# Mutating a minibinder against a DUF4440 domain-containing protein

The target was a DUF4440 domain-containing protein from Actinomycetes.

Target sequence: MATLELHTLINLEHAGWDALCSSRGADFYGQLMADDGVMILVNGAVLDRAAVQTSLNGAPAWDSYTITDERLIPAGPGAATLVYRAHARRGNEPPFDSIMSSTYAEIEGSPRLTVYQQTTTTH

Starting binder sequence: SELSPRERQRLIRQAKRDLRRVQRRAGKDSKEDLRKIARRALRLLKRAMPPFAKVVDRYMRQLERAKNKKELLRVVEAALEAARGMPI

In silico complex, binder last:
């Protein structure tokens, strides 16, 4: 499953965090998310693709991030979940630290994000 | 109805300032005065972040149920943490 291999998905997560660091997150996730994809945030919000774009439009950029402990979990033909730890900093806010779960499906030959879930490490 | 990104961020900042003010004034203001400030802040968040309305409504219910300052401050802290963890 070359489209959903570990390094491909790791590179997509880096591209997403890079976009969040440069205020391009709305465009990036607007293109990457599947039509019925969702983001599940640490605050309990569940956002569809349009809500993700609205929320990211004008949002303050992250200053920096790291991705560690990457692990690929196959989910059947044409689907896989990448699990990793994200640590990110933004201004004077306390750091964001989360175990991330990003599920991708191959749709028309490309990986599309179906579920993006944040799980807090601090509660 | 629709706020510009700049207006949205201004309201979010104001709401965070009001919630932090509740924390600073906890030893000086009455429970009901603190609740009024927190309620206003949560209304600002709901207006500024429509996709998060269900999350904000949950905190609003918890705020109205708070029986003492300790419970009220717990809701305020949770609301601040929730705002911190968003991609916005």
């Amino acid at each position: 499953m070359a489209t959903l291999e570990l390094h491909t998905l790791i590179n997509l997560e880096h591209a997403g965090w890079d976009a969040l660091c440069s205020s391009r997150g709305a465009d990036f996730y607007g293109q990457l998310m599947a039509d019925d994809g969702v983001m599940i945030l640490v605050n309990g919000a569940v956002l569809d693709r349009a809500a993700v774009q609205t929320s990211l439009n004008g949002a303050p950029a992250w200053d920096s991030y790291t991705i560690t402990d990457e692990r690929l979990i196959p989910a059947g033909p044409g689907a896989a979940t990448l699990v990793y730890r994200a640590h990110a900093r933004r201004g004077n806010e306390p750091p964001f630290d989360s175990i991330m779960s990003s599920t991708y499906a191959e749709i028309e030959g490309s990986p599309r994000l179906t579920v993006y879930q944040q799980t807090t490490t601090t509660h | 109805s629709e706020l510009s990104p700049r207006e949205r961020q201004r309201l979010i900042r104001q709401a965070k300032r009001d919630l932090r003010r509740v924390q600073r004034r906890a030893g000086k203001d009455s429970k009901e005065d603190l609740r009024k400030i927190a309620r206003r802040a949560l209304r600002l968040l709901k207006r500024a972040m429509p996709p998060f309305a269900k999350v904000v409504d949950r905190y609003m219910r918890q705020l109205e149920r708070a029986k003492n300052k300790k419970e009220l401050l717990r809701v305020v802290e949770a609301a601040l943490e929730a705002a911190r963890g968003m991609p916005i």

Every structure and binding effect described here is a computational prediction, not a measurement.

## 1. R58H+R84M+I88M

In the starting binder, the first parent, Arg58 grazed target Asn43, Arg84 hydrogen-bonded to the backbone of target Pro95, and the C-terminal Ile88 lay against target Ser55 and Leu56. The mutant was predicted to be a looser binder than the parent.

It could not be placed on the target with confidence. Methionine cannot donate arginine's side-chain hydrogen bonds and is more flexible than isoleucine, but the loss could not be assigned to any single mutation.

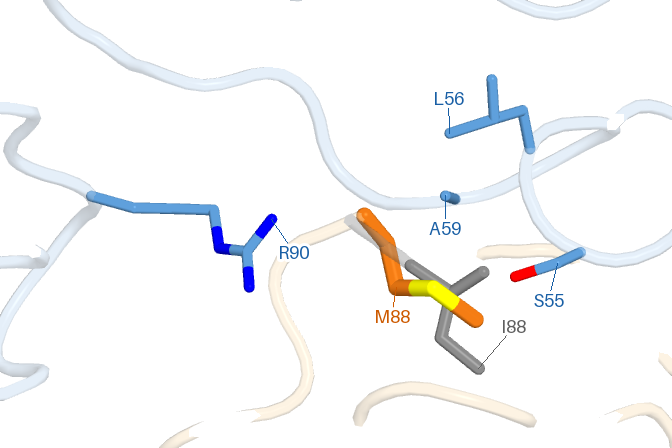
I88M beside target Ser55, Leu56, Ala59 and Arg90, with the old side chain gray, the new one orange and target residues blue. These views use one predicted model apiece and draw its polar contacts as dashes; the text goes by what most predictions agree on, which may be fewer bonds.

## 2. E81Y

Glu81, in binder helix 4, had no consistent contact with the target. With E81Y built in, the target was predicted to find the binder an essentially unchanged partner, and the parent was retained.

Tyr81 rested on target Val42 and His123 and hydrogen-bonded to target Thr120 and Thr122, while binder Pro51 reached target Thr54. However, binder Pro5 left target Asn57, and binder Arg8 lost its bond to the target Thr54 backbone. The gains and losses may have cancelled.

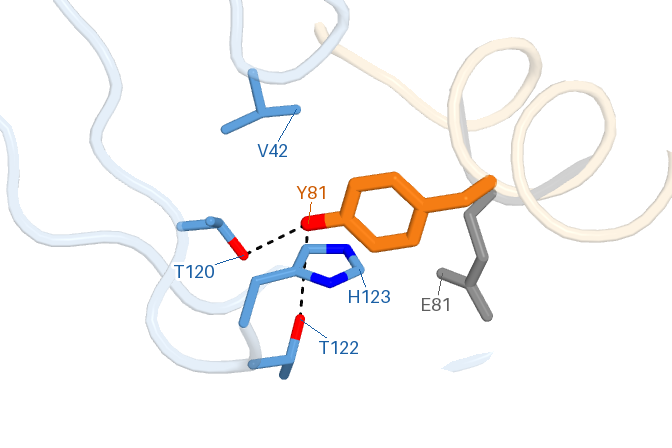
E81Y with target Val42, Thr120, Thr122 and His123.

## 3. V55A

Val55, in binder helix 3, sat against target Asn43, Gly44 and Ala45. The V55A mutant was expected to bind more weakly than the parent.

No reliable binding mode emerged. Glycine and alanine offer little side chain to pack against, so the binder probably needed valine's extra methyl groups to reach this stretch of the target.

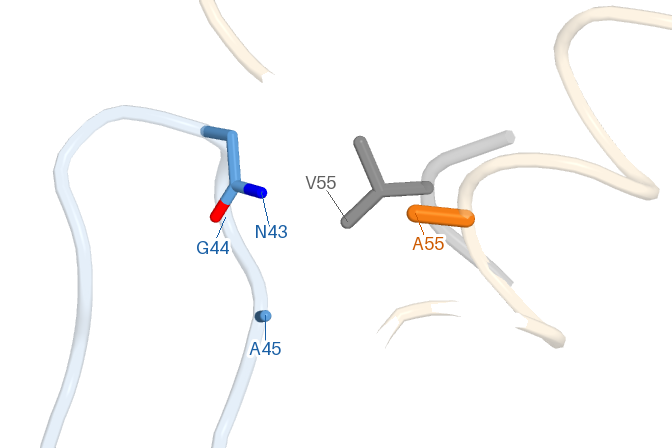
V55A with target Asn43, Gly44 and Ala45.

## 4. F52N+R84Y+M86Q

Binder loop residue Phe52 covered target Leu41, Asn43, Ala45 and Leu47. Binder Arg84 bonded to the target Pro95 backbone, and Met86, in the binder's tail, brushed target Trp62 and Arg90. The modelled effect of the three mutations was a looser hold on the target.

The mutant's position was uncertain. Putting a small polar amide on a largely hydrophobic patch was a plausible cause, though the other mutations may have contributed.

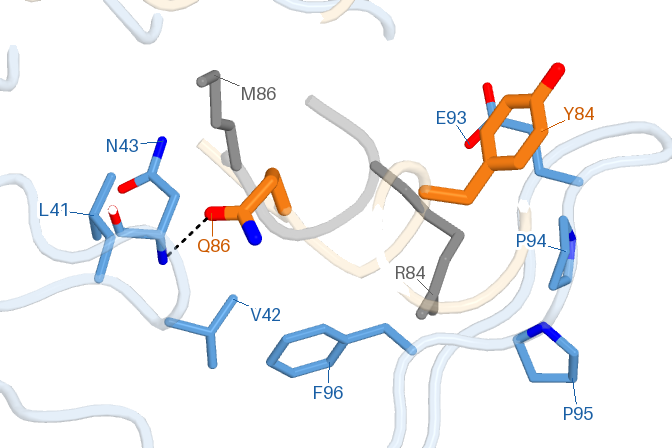
M86Q and R84Y with target Leu41 to Asn43 and Glu93 to Phe96.

## 5. I88Q

This mutation changed only binder Ile88, which leaned on target Ser55 and Leu56. Compared with the parent, the computed outcome was negative for binding.

The complex was too uncertain to read contacts from. Glutamine's amide is costly to remove from water unless it finds hydrogen-bond partners, so it was probably a poorer neighbour for target Leu56.

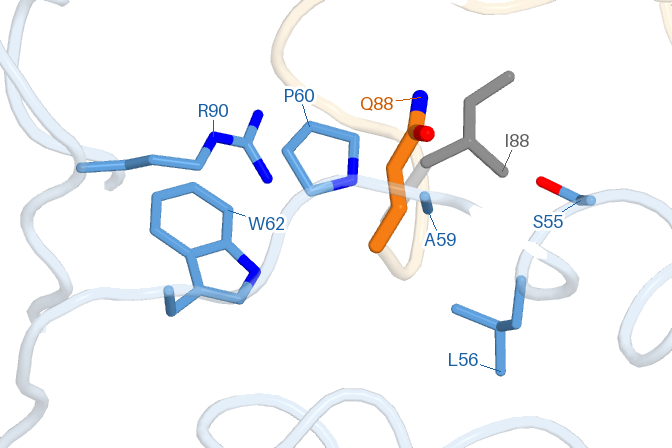
I88Q with target Ser55, Leu56, Trp62 and nearby residues.

## 6. E81I+M86A+P87Y

Binder Glu81 had no lasting partner. In the binder's tail, Met86 and Pro87 both skimmed target Trp62 and Arg90, and the proline also grazed target Leu41 and Leu56. Taken as a whole, the mutant was predicted to bind about as tightly as the parent, and it was not adopted.

Tyr87 packed against target Ala59, and binder Ile88 gained target Val52. Ile81 only brushed target His123, as Ala86 did target Leu41, Asn43 and Ser55. The new packing apparently brought no net benefit.

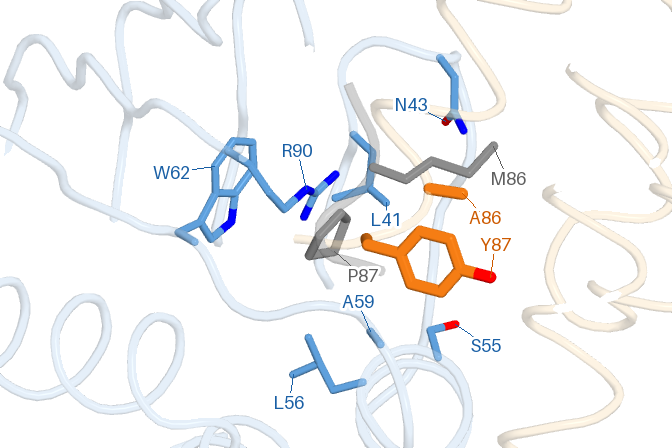
P87Y and M86A with target residues including Leu41, Asn43, Ser55 and Ala59.

## 7. P51E

Pro51, in the binder loop before helix 3, touched target Ala51. The mutant was predicted to be a far tighter binder and became the new parent.

Binder Glu51 kept the contact with target Ala51 and extended to target Leu47 and Ser55. In the binder's tail, Pro87 gained target Ser55 and Ala59, and Ile88 gained target Val52. No salt bridge appeared, so the benefit more likely came from the longer side chain or from freeing the backbone of proline's ring.

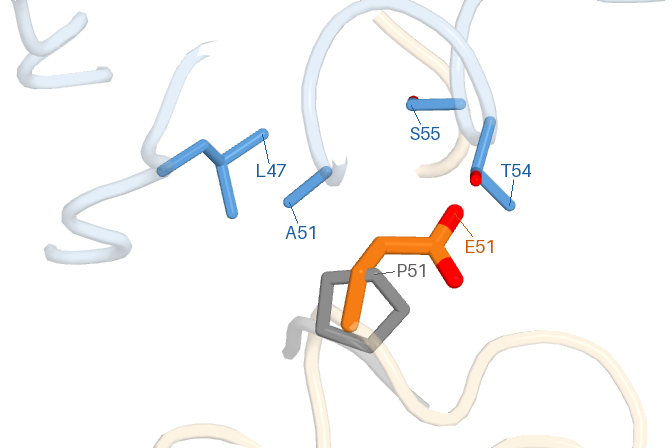
P51E with target Leu47, Ala51, Thr54 and Ser55.

## 8. R8K+R58Y+A82R

Arg8, in binder helix 1, hydrogen-bonded to the target Thr54 backbone. Binder Arg58 lightly touched target Asn43 and Gly44, and the backbone of binder Ala82 bonded to that same asparagine. With these mutations installed, the target was predicted to find a far looser partner than the P51E parent.

No dependable complex was obtained. Lysine may have been too short to replace Arg8, or arginine too bulky at position 82, but the effects were not separated.

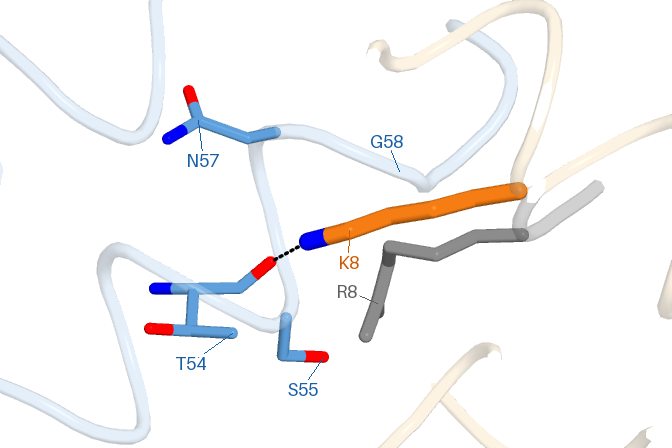
R8K with target Thr54, Ser55, Asn57 and Gly58.

## 9. A82I

Ala82, in binder helix 4, held target Asn43 through a backbone hydrogen bond. The A82I mutant was expected to bind more weakly than the parent.

Ile82 made only glancing contact with that asparagine. Binder Pro87 moved from target Ser55 and Ala59 to target Phe96 and Gln118, binder Arg84 gained target Glu93, and binder Ile88 lost target Leu41. The branched side chain probably prevented a close approach of the helix and displaced the tail.

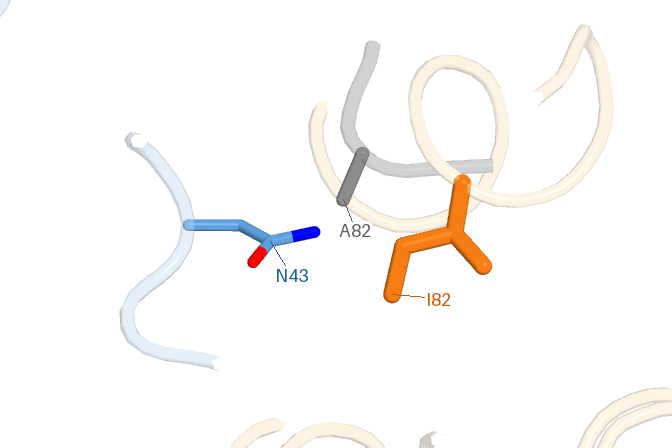
A82I with target Asn43, the old binder laid onto the new pose.

## 10. F52M+R58S+A82Y

In the parent, Phe52 lay on target Leu41, Ala45 and Leu47, Arg58 skimmed target Asn43 and Gly44, and the Ala82 backbone bonded to target Asn43. The computed effect of changing all three was a much looser hold.

The mutant had no trustworthy placement. Crowding by Tyr82 would fit the other large residues tried there, although losing the Phe52 ring could also have mattered.

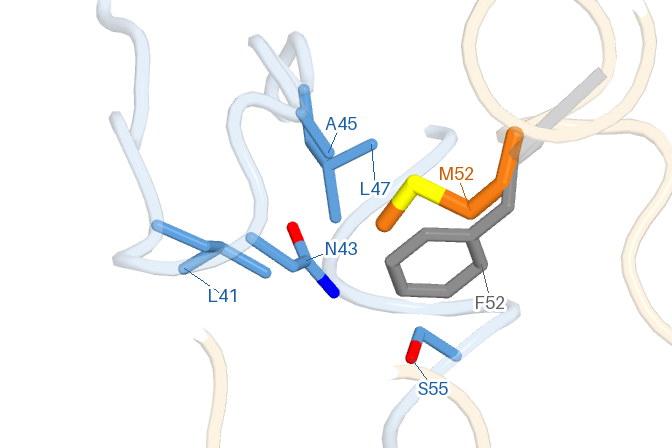
F52M with target Leu41, Asn43, Ala45, Leu47 and Ser55, the mutant laid onto the parent's pose.

## 11. E81F

Binder Glu81 still made no regular contact with the target. Against the parent, E81F was computed to be unfavourable for binding.

Phe81 settled on target Val42, and binder Phe52, Met86 and Pro87 gained target Asn43, Leu41 and Phe96, respectively. Meanwhile, binder Arg84 lost target Pro94, and binder Pro87 left target Ser55 and Ala59. As with E81Y, a ring here traded contacts elsewhere for its own, and this time the trade seemed to cost more than it returned.

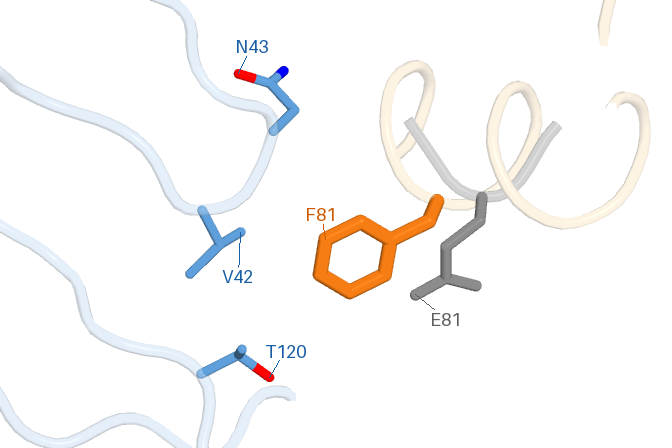
E81F with target Val42, Asn43 and Thr120.

## 12. F52Q

The ring of binder Phe52 rested on the target strand residues Leu41, Ala45 and Leu47. Taken alone, F52Q was predicted to bind less tightly than the parent.

Gln52 hydrogen-bonded to target Asn43 and kept target Ala45, but not the leucines. The backbone bonds from binder Ala82 to target Asn43 and binder Ile88 to target Ser55 disappeared, as did the packing of binder Pro87 against target Ala59. A new polar contact apparently could not replace hydrophobic burial.

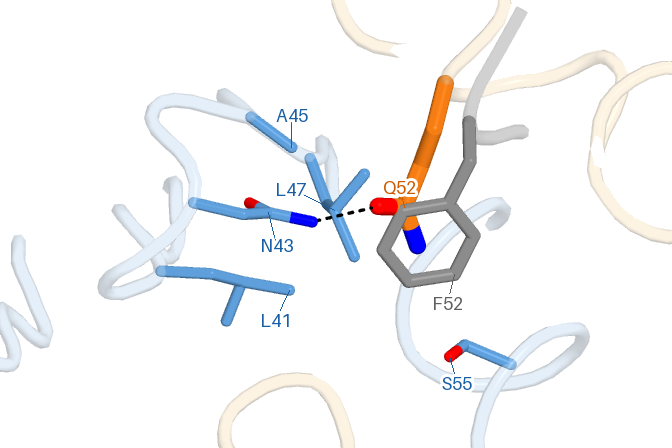
F52Q with target Leu41, Asn43, Ala45, Leu47 and Ser55.

## 13. E81F+G85N+P87F

In binder helix 4, Glu81 had no steady partner and the Gly85 backbone bonded to target Asn43. Binder Pro87 lay against target Ser55 and Ala59. The mutant was predicted to be a tighter binder than the parent, and all three mutations were carried forward.

Phe81 packed against target Val42 and His123, while Asn85 kept the backbone bond and also met that valine. Phe87 covered target Ala59 and Pro60, and its backbone bonded to target Arg90. Binder Lys16 formed a salt bridge with target Glu93, and binder Pro5 and Phe52 gained target Gly58 and Asn43, respectively. Binder Ile88 gave up target Leu47 and Ser55.

Since E81F alone had been unfavourable in the same parent, the gain probably depended on Asn85, Phe87 or both, perhaps through fuller coverage of the target's loops.

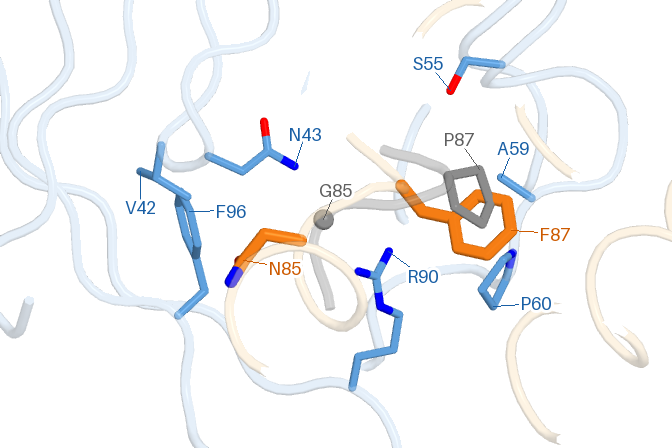
P87F and G85N with target residues including Val42, Asn43, Ala59, Pro60 and Arg90.

## 14. Y59F

Tyr59, in binder helix 3, made only marginal contact with target Asn43. With Y59F introduced, the target was predicted to find the binder a far looser partner than the new parent.

Phe59 had no persistent target contact, and the backbone bond to target Arg90 passed from binder Phe87 to binder Arg84. The missing hydroxyl may have helped organize the binder, but these contact changes did not explain so large a loss.

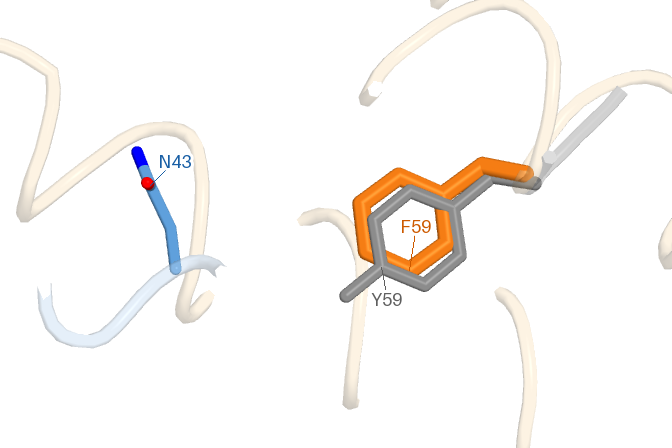
Y59F with target Asn43.

## 15. A78G

Ala78, in binder helix 4, was not in steady contact with the target. The A78G mutant was expected to bind more tightly than the parent and took its place.

Gly78 did not engage the target either, so contacts offered no explanation. Glycine usually destabilizes a helix, and any benefit from added flexibility or room remained a guess.

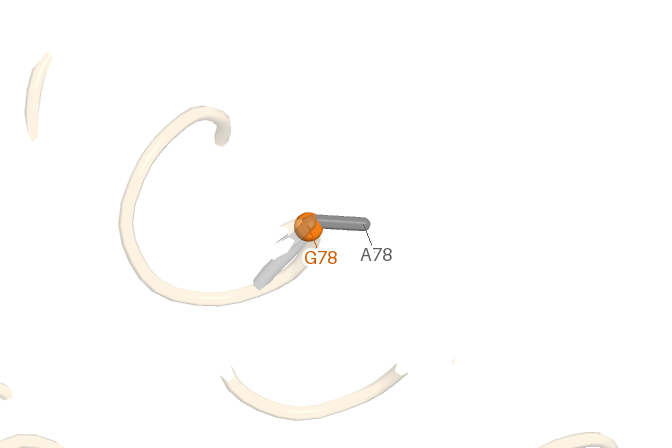
A78G, with no target residue close enough to be drawn.

## 16. F52Q+K70R+I88P

Binder Phe52 covered target Leu41, Asn43, Ala45 and Leu47, while Lys70 in binder helix 4 had no regular target contact. Binder Ile88 nestled among target Met39, Leu41, Val52 and Leu56, its backbone bonded to target Trp62. The predicted effect was a far looser hold than the parent's.

Gln52 bonded to target Asn43 and Ser55 and kept target Ala45, but again left the leucines. Pro88 lost target Val52 and the bond to Trp62, and Arg70 stayed unengaged. Binder Glu51 shifted from target Leu47 to Ala51, and binder Phe87 lost its bond to target Arg90. F52Q had already been unfavourable alone, and the shorter, constrained Pro88 may have compounded the loss.

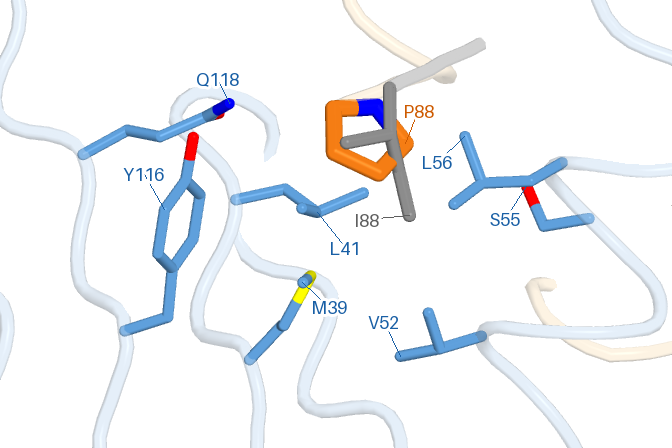
I88P with target residues including Met39, Leu41, Val52 and Leu56.

## 17. Q9V+F52Q+I88P

Gln9, in binder helix 1, hydrogen-bonded to the target Gly58 backbone and leaned on target Pro60. Binder Phe52 and Ile88 occupied their hydrophobic patches around target Leu41. Relative to the parent, the computed outcome was strongly negative for binding.

No convincing binding mode was found. The previous mutant shared F52Q+I88P yet could still be placed, which hinted that the Gln9 hydrogen bond, impossible for a valine side chain, helped position the binder.

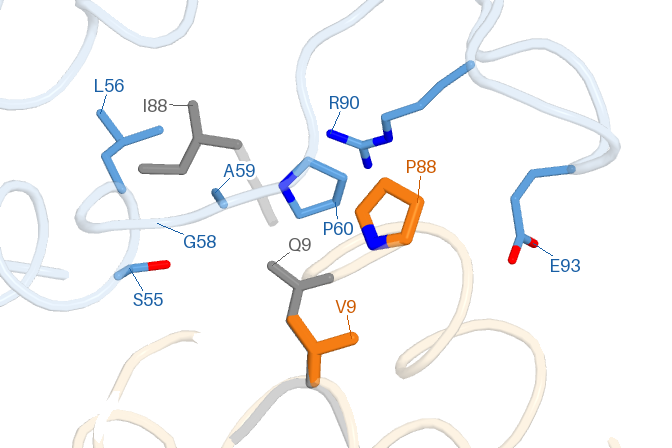
I88P and Q9V with target residues including Leu56, Gly58 and Pro60, the mutant laid onto the parent's pose.

## Final design

The best design was mutant 15, which carried P51E+A78G+E81F+G85N+P87F. It was predicted to bind far more tightly than the starting binder, and its interface was modelled with confidence.

Final binder sequence: SELSPRERQRLIRQAKRDLRRVQRRAGKDSKEDLRKIARRALRLLKRAMPEFAKVVDRYMRQLERAKNKKELLRVVEGALFAARNMFI

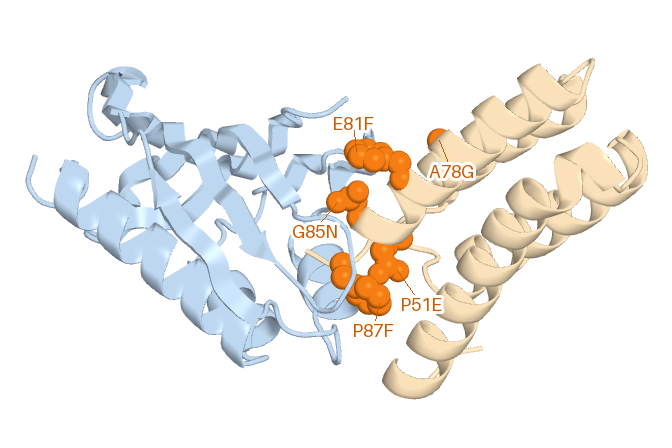
The whole final complex, with the target pale blue, the binder pale orange and the side chains that differ from the start as orange spheres.

## What this target wants from a binder

The predictions favoured hydrophobic anchors around target Leu41: binder Phe52 on the side of target Ala45 and Leu47, binder Val55 on target Ala45, and binder Ile88 toward target Met39, Val52 and Leu56. Glutamine at binder position 52 or 88 and alanine at 55 each weakened predicted binding.

Around these anchors, they strongly preferred glutamate to proline at binder position 51, where it reached target Leu47 and Ser55. Binder Phe81, Asn85 and Phe87 were favoured as a set, covering target Val42, Ala59 and Pro60, whereas a ring at 81 alone brought no gain. Binder Arg8 and Gln9 supplied hydrogen bonds to the target backbone, and binder Lys16 paired with target Glu93, though none was tested alone.

The predictions also favoured keeping binder position 82 small, with its backbone bonded to target Asn43, and every mutant with a bulky residue there fared worse. Finally, they preferred tyrosine to phenylalanine at binder position 59 and glycine to alanine at 78, for reasons the contacts did not reveal.